The target was the integrase DNA-binding domain-containing protein from Acinetobacter.

Target sequence: MLKAQEIKDAKHSGIGKAPLKLSDGGGLQLHVFANGRKTWIYSYRFQGKQKNITLGKYPQMTTIVARSSAANLKKQLAENPDKELVLTNRKRLCCTNLSVKAFSAI

Starting minibinder sequence: SEYDELFPFLLGNKEEMFEKLKKKFSRKEFKRILKEIIDNKKDFIDMIYSGDQDVIDFLPGYDLDDVIKQLRKNIKKAKKKL

The two are predicted to dock like this:
């Protein structure tokens, strides 16, 4: 849905706190922040609530990888609609376990 | 701040921890670690603005505007140590 040039050229207006959100379809969005950073987001509804999951940063996570990741999450939700999506990296976010545990030993 | 005691590497900037890192690692390694810490704080701000559900659930009852303000202050302070 999004063309490569649209993704590359996307820029935040500079106005407001909310990111610029570009939809690729199927729940995949590119969020473009005022600081120029770009992040792939999977947006979905669960139990009547809108939820956003960060997939990875553009361009390190390519468009092809982002689309594949979103398709996998969409499949998981379709197979288990009563089960909230959980990213394999949620443990990493909450703890940054390597850094926290390594540094608490010092 | 309260973040220094609860979340010293992600949200906080406890000076004691930076001093321990300086003693344990070479100057080059310390700078690399510090850049990673700064980048993680920037990523956390981005996730708040995106409405990332895991970040929101991590901080129940917190004023997210205050968290962002503190993160920006702490990023600025951390950059001075590079």
């Amino acid at each position: 849905m999004l063309k490569a040039q649209e993704i590359k050229d996307a820029k935040h207006s500079g106005i407001g706190k909310a990111p610029l959100k570009l939809s690729d379809g199927g729940g995949l969005q590119l969020h473009v922040f005022a600081n120029g950073r770009k992040t792939w987001i999977y947006s979905y509804r669960f139990q009547g609530k809108q939820k956003n999951i960060t997939l990875g940063k553009y361009p390190q996570m390519t468009t092809i990888v982002a689309r594949s990741s979103a398709a996998n999450l969409k499949k998981q939700l379709a197979e288990n609609p009563d089960k909230e999506l959980v990213l394999t990296n949620r443990k990493r976010l909450c703890c940054t376990n390597l850094s926290v545990k390594a540094f608490s030993a010092i | 701040s309260e973040y220094d005691e609860l979340f010293p590497f992600l949200l906080g900037n406890k000076e004691e921890m930076f001093e321990k890192l300086k003693k344990k690692f070479s100057r080059k390694e310390f700078k690399r670690i510090l850049k990673e810490i700064i980048d993680n704080k920037k990523d956390f701000i981005d996730m708040i603005y995106s409405g990332d559900q895991d970040v929101i659930d991590f901080l129940p009852g917190y004023d997210l505007d205050d968290v962002i303000k503190q993160l920006r202050k702490n990023i600025k302070k951390a950059k001075k140590k590079l």

Every structure and outcome described here was predicted, and none rests on a binding measurement.

## Design 1: I37M

The substitution I37M, in helix 3 of the binder, was computed to be neutral. I37 had no consistent partner, whereas the longer methionine reached target S99, and binder E36 settled against target L98 and S99. These added contacts brought no evident benefit, and the starting design remained the incumbent.

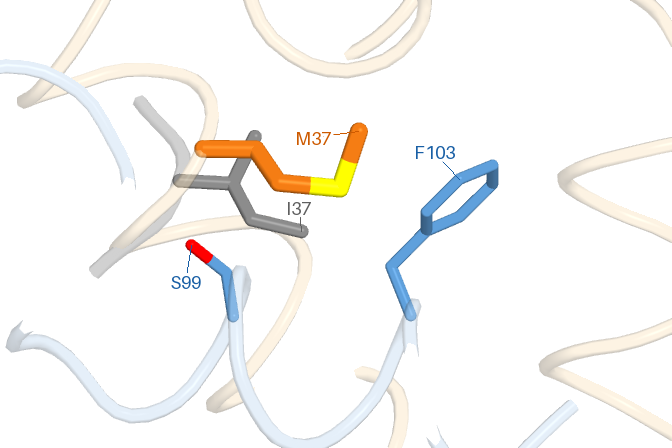
I37M is shown near target S99 and F103, with the old side chain gray, the new one orange and target residues blue. Dashes in these pictures mark polar contacts in a single prediction; the description keeps to bonds found in a majority of the models.

## Design 2: D54F

In helix 4, D54F was computed to be strongly unfavorable. The aspartate had formed a salt bridge with target R90, and with phenylalanine the binder could not be placed reliably. Either the lost charge or the added bulk might have been responsible.

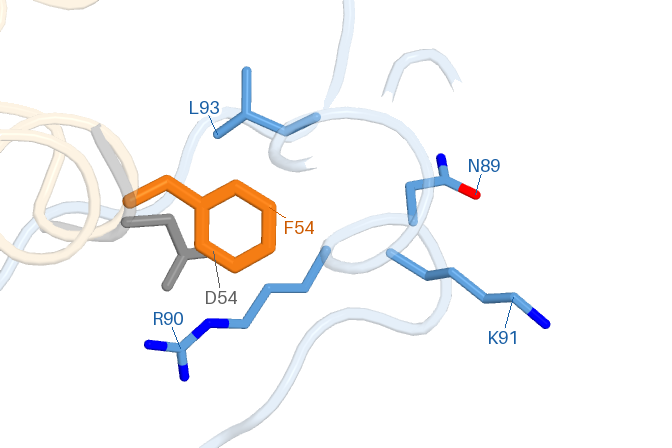
D54F is overlaid on the earlier pose near target R90 and L93.

## Design 3: F9L, L21E, D46K and D52L

Together, F9L (helix 1), L21E (helix 2), D46K (helix 3) and D52L (the following loop) were computed to be highly unfavorable. Binder F9 and L21 had covered target F103 and I106, D46 had engaged target F33, N35 and R37, and D52 had hydrogen-bonded to target T54. No dependable complex emerged. A lysine facing R37 plausibly caused repulsion, but no single substitution could be blamed.

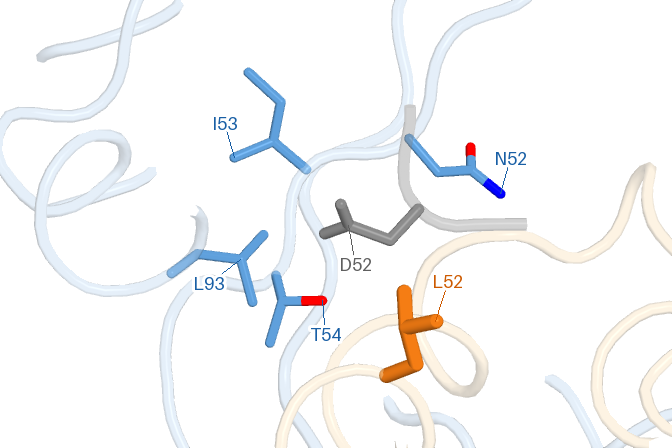
D52L is overlaid on the earlier pose near target N52, I53 and T54.

## Design 4: L21Q

L21Q, in helix 2, was computed to make little difference and was not kept. The polar glutamine gave up leucine's contact with target I106, the binder shifted, and its F9, K20 and V55 lost their packing. These hydrophobic contacts therefore seemed dispensable in the starting design.

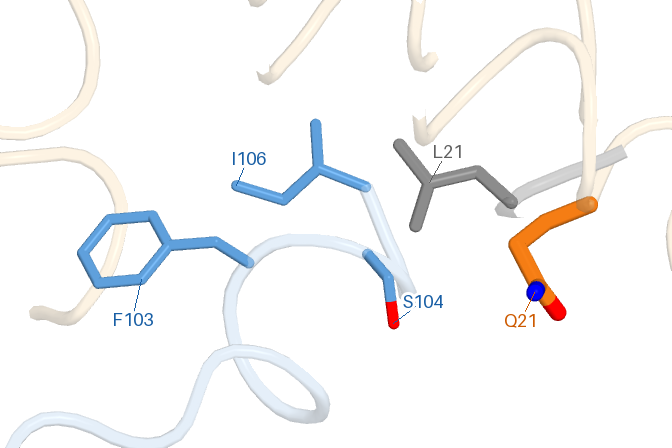
L21Q is shown with target F103, S104 and I106.

## Design 5: L21K, I33Q, D39L and Y49T

Combining L21K in helix 2 with I33Q, D39L and Y49T in helix 3 was computed to be markedly unfavorable. Binder L21 had touched target I106, I33 had lacked a regular partner, D39 had paired with target R37 and K57, and Y49 had rested on target K17 and F33. The variant's placement was uncertain, perhaps because both a charge and an aromatic surface were removed.

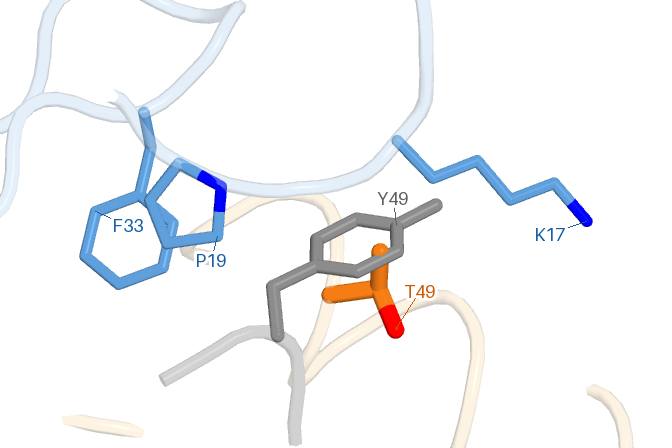
Y49T is shown with target K17, P19 and F33.

## Design 6: D52E

The loop substitution D52E was computed to be unfavorable. Aspartate had hydrogen-bonded to both the backbone and side chain of target T54. Glutamate kept only the backbone bond and leaned on target I53, while binder V55 left target L93. The extra methylene apparently spoiled a close polar fit.

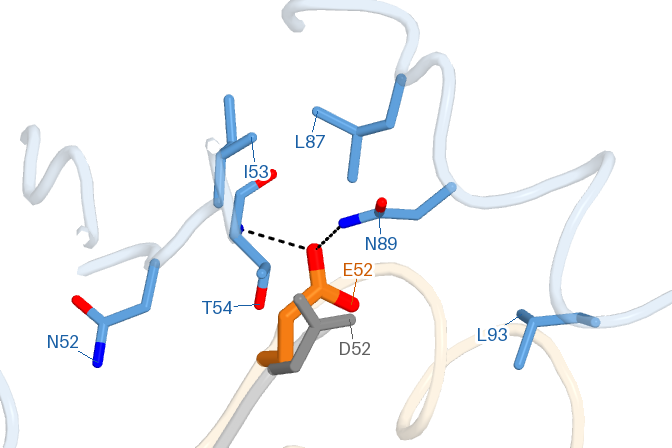
D52E is shown with target I53, T54 and L93.

## Design 7: F58D

F58D, in helix 4, was computed to be neutral, and the incumbent stood. Packing against target C94 gave way to a salt bridge with target R92, and binder L10 met target L93. The gains may simply have offset the loss.

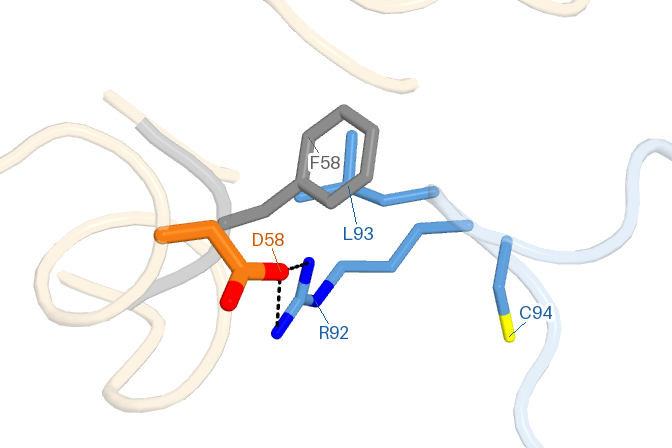
F58D is shown with target R92, L93 and C94.

## Design 8: D54G

D54G, in helix 4, was computed to be favorable and gave the new incumbent. Glycine surrendered the packing and salt bridge with target R90 and only grazed target L93. Since phenylalanine had also removed the charge, the opposite outcomes suggested that small size mattered more here than ion pairing.

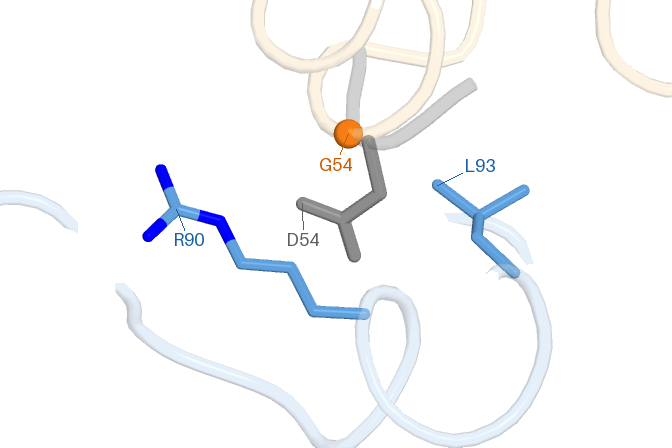
D54G is shown with target R90 and L93.

## Design 9: F9W

In helix 1, F9W was computed to be strongly unfavorable. The incumbent's F9 lay among target L98, F103 and I106, whereas the tryptophan variant had no trustworthy placement. The indole may have been too large for this hydrophobic patch.

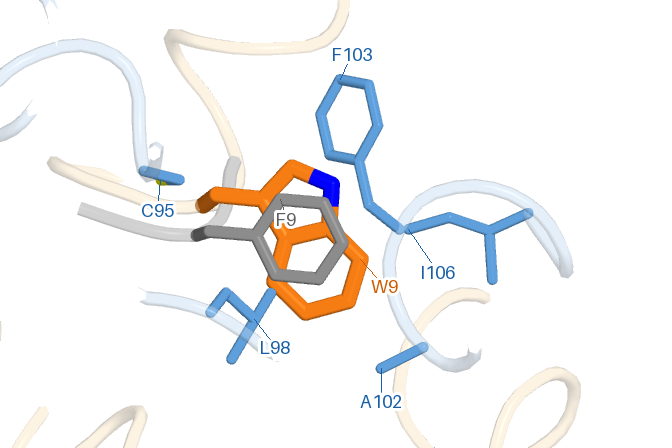
F9W is overlaid on the earlier pose near target L98, F103 and I106.

## Design 10: F25Y

The loop substitution F25Y was computed to have little effect and was set aside. Phenylalanine had contacted target K101, A102 and A105. Tyrosine retained K101 and hydrogen-bonded to its backbone, but binder L21 and K24 lost their packing, possibly cancelling the gain.

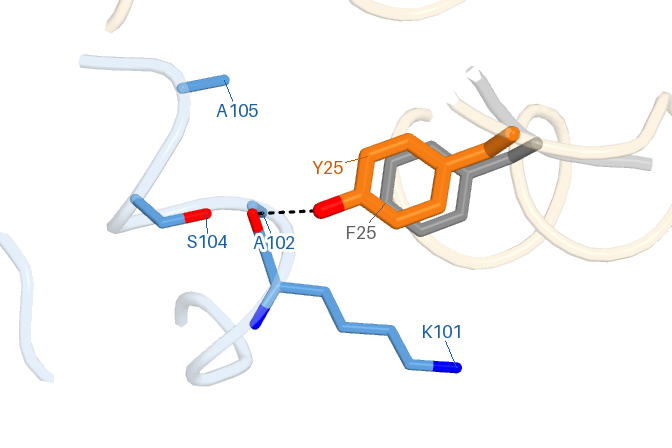
F25Y is shown with target K101, A102 and A105.

## Design 11: F18I

F18I, in helix 2, was computed to be neutral, leaving the incumbent unchanged. Neither side chain made lasting contact with the target, and the binder apparently tolerated one hydrophobic residue in place of another.

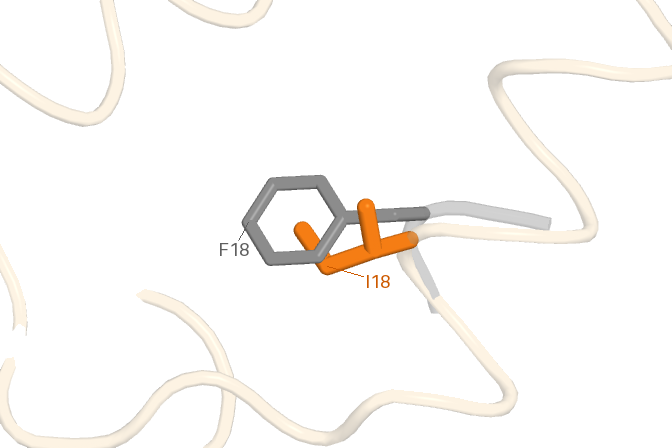
F18I is shown with no target residue close enough to draw.

## Design 12: D43E

D43E, in helix 3, was computed to be highly unfavorable. Aspartate had formed salt bridges with target R37 and K57 and packed against the latter. Glutamate preserved the charge yet yielded no reliable complex, implying that this site depended on side-chain length.

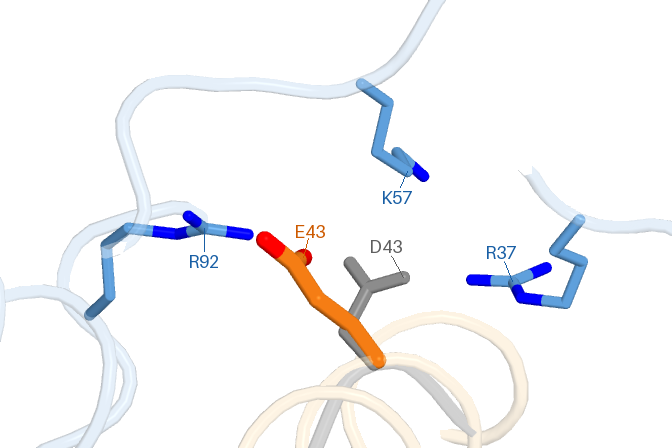
D43E is overlaid on the earlier pose near target R37 and K57.

## Design 13: F9Y, F25Y, I37M and D39E

The set of F9Y (helix 1), F25Y (loop), I37M and D39E (both helix 3) was computed to be favorable, and all four joined D54G in the incumbent. Binder Y9 kept target F103 while exchanging L98 and I106 for S104. Binder Y25 left its former partners and merely brushed target I106, and position 37 moved from skimming target L98 to packing against F103. Binder E39 preserved the salt bridges to target R37 and K57. Elsewhere, binder N40 gained a hydrogen bond to target S99, while binder M17 and K24 lost contacts.

F25Y and I37M had each been neutral alone, which hinted at F9Y, D39E or a joint effect, but no design separated these possibilities.

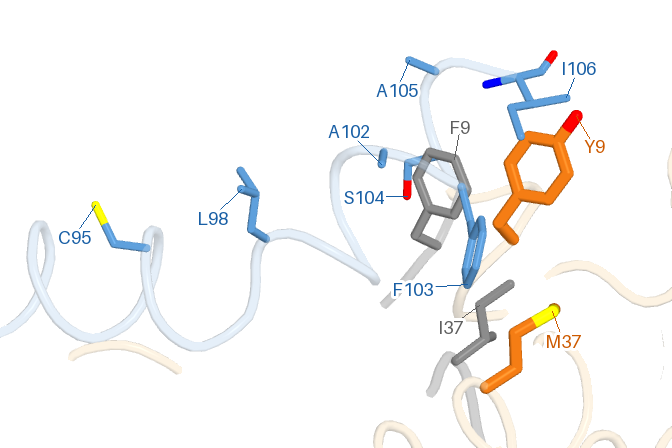
F9Y and I37M are shown with target L98, F103, S104 and I106.

## Design 14: D46L

In helix 3, D46L was computed to be markedly unfavorable. Aspartate had lain against target F33 while pairing with R37, and the leucine variant could not be positioned with confidence. Leucine might suit the aromatic ring but cannot complement arginine, so the acid appeared important, consistent with the earlier design containing D46K.

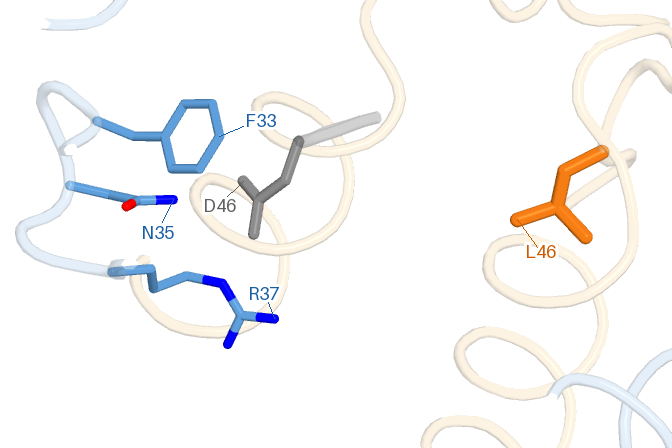
D46L is overlaid on the earlier pose near target F33, N35 and R37.

## Design 15: V55L

V55L, in helix 4, was computed to be strongly unfavorable. Both residues made only glancing contact with target L93, which did not explain the result. Binder F58 gained target R90, but binder Y9, M37 and M47 lost target S104, F103 and T54, respectively, suggesting a wider disturbance.

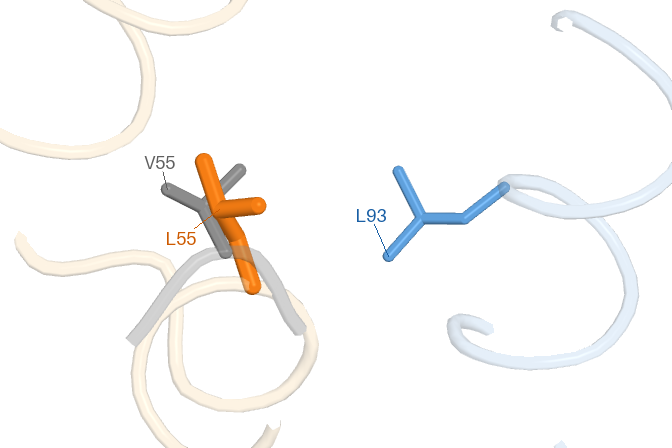
V55L is shown with target L93.

## Design 16: Q53E

Q53E, also in helix 4, was computed to be very unfavorable. Glutamine had packed against target K51 and V86, with a backbone-to-backbone hydrogen bond to target N52. Glutamate instead paired with target K57 in a different binding arrangement, so the new charge may have drawn the binder out of register.

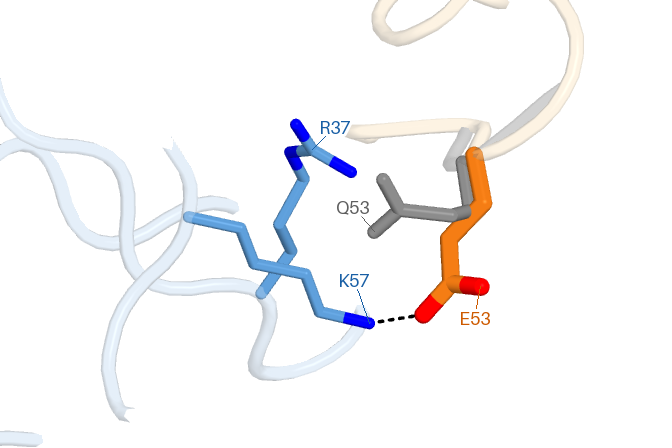
Q53E is shown near target R37 and K57, with the old binder overlaid on the new pose.

## Design 17: S50N

S50N, in helix 3, was computed to be highly unfavorable. Serine had nestled against target F33 and I41, with a hydrogen bond to H31 and a backbone hydrogen bond to N52. Asparagine gave no credible placement, probably because the site had little spare room.

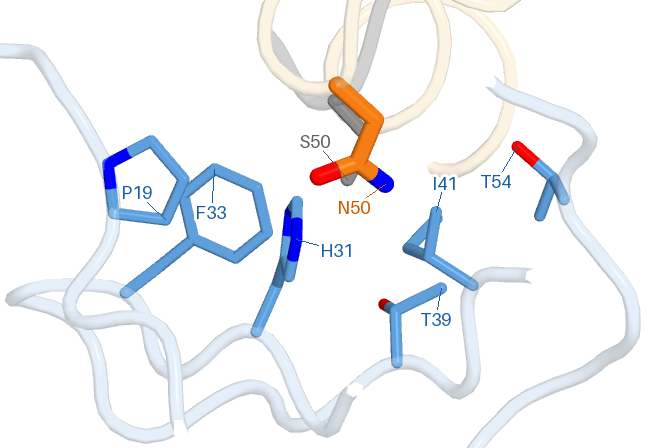
S50N is shown with target H31, F33 and I41.

## Design 18: P8N

In helix 1, P8N was computed to be favorable and was retained. Proline had made no persistent contact, whereas asparagine lay against target F103. Binder E5 gained packing and a hydrogen bond with target S104, and binder L6 reached target R90, although binder Y9, M37 and N40 lost their respective contacts with target S104, F103 and S99. Proline lacks a backbone hydrogen-bond donor, so replacing it may have let the helix settle more regularly against the target.

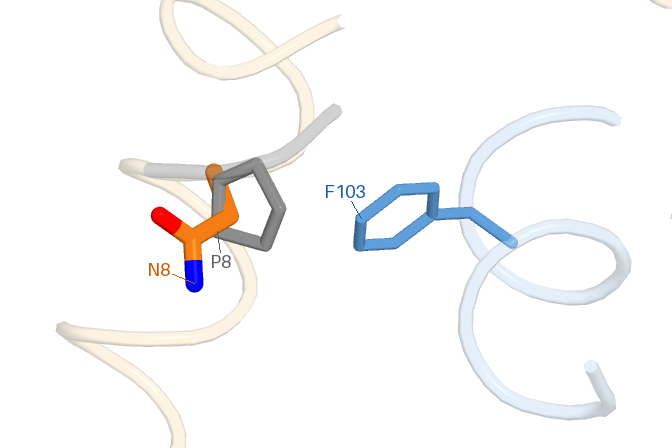
P8N is shown near target F103, with the old binder overlaid on the new pose.

## The resulting design and the target's preferences

Design 18 was the best overall, carrying P8N, F9Y, F25Y, I37M, D39E and D54G. It was computed to be far more favorable than the start, with a confidently predicted interface.

Final sequence: SEYDELFNYLLGNKEEMFEKLKKKYSRKEFKRILKEMIENKKDFIDMIYSGDQGVIDFLPGYDLDDVIKQLRKNIKKAKKKL

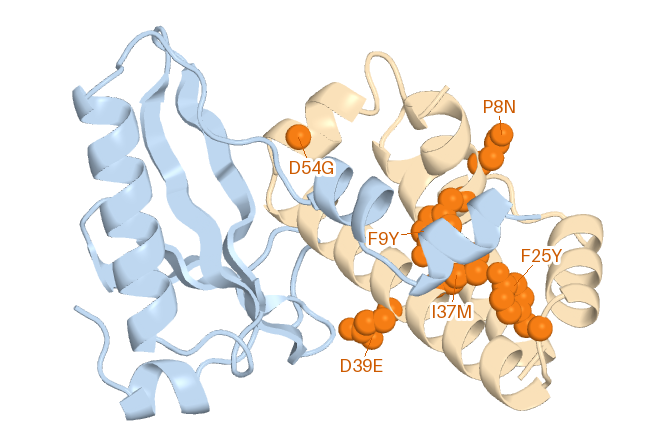
The final complex is shown with the target pale blue, the binder pale orange and side chains that differ from the start as orange spheres.

The predictions favored an interface anchored by binder helix 3 and the following loop. Acids at binder positions 39, 43 and 46 met the basic patch of target R37 and K57, with either acid accommodated at 39 but aspartate preferred at 43. Against the target's strands, they favored a small serine at 50, a short aspartate at 52 and an uncharged glutamine at 53. Near target R90 and L93, glycine at 54 and valine at 55 fared better than larger residues.

Around target F103, the models preferred asparagine to proline at binder position 8 and accepted phenylalanine or, in combination, tyrosine at 9. Binder positions 18, 21, 25, 37 and 58 tolerated the single substitutions tried. The changes predicted to be worth avoiding were tryptophan at 9, loss of the acid at 46, a negative charge at 53, and added bulk at 43, 50, 52, 54 or 55, even where the substitution looked conservative.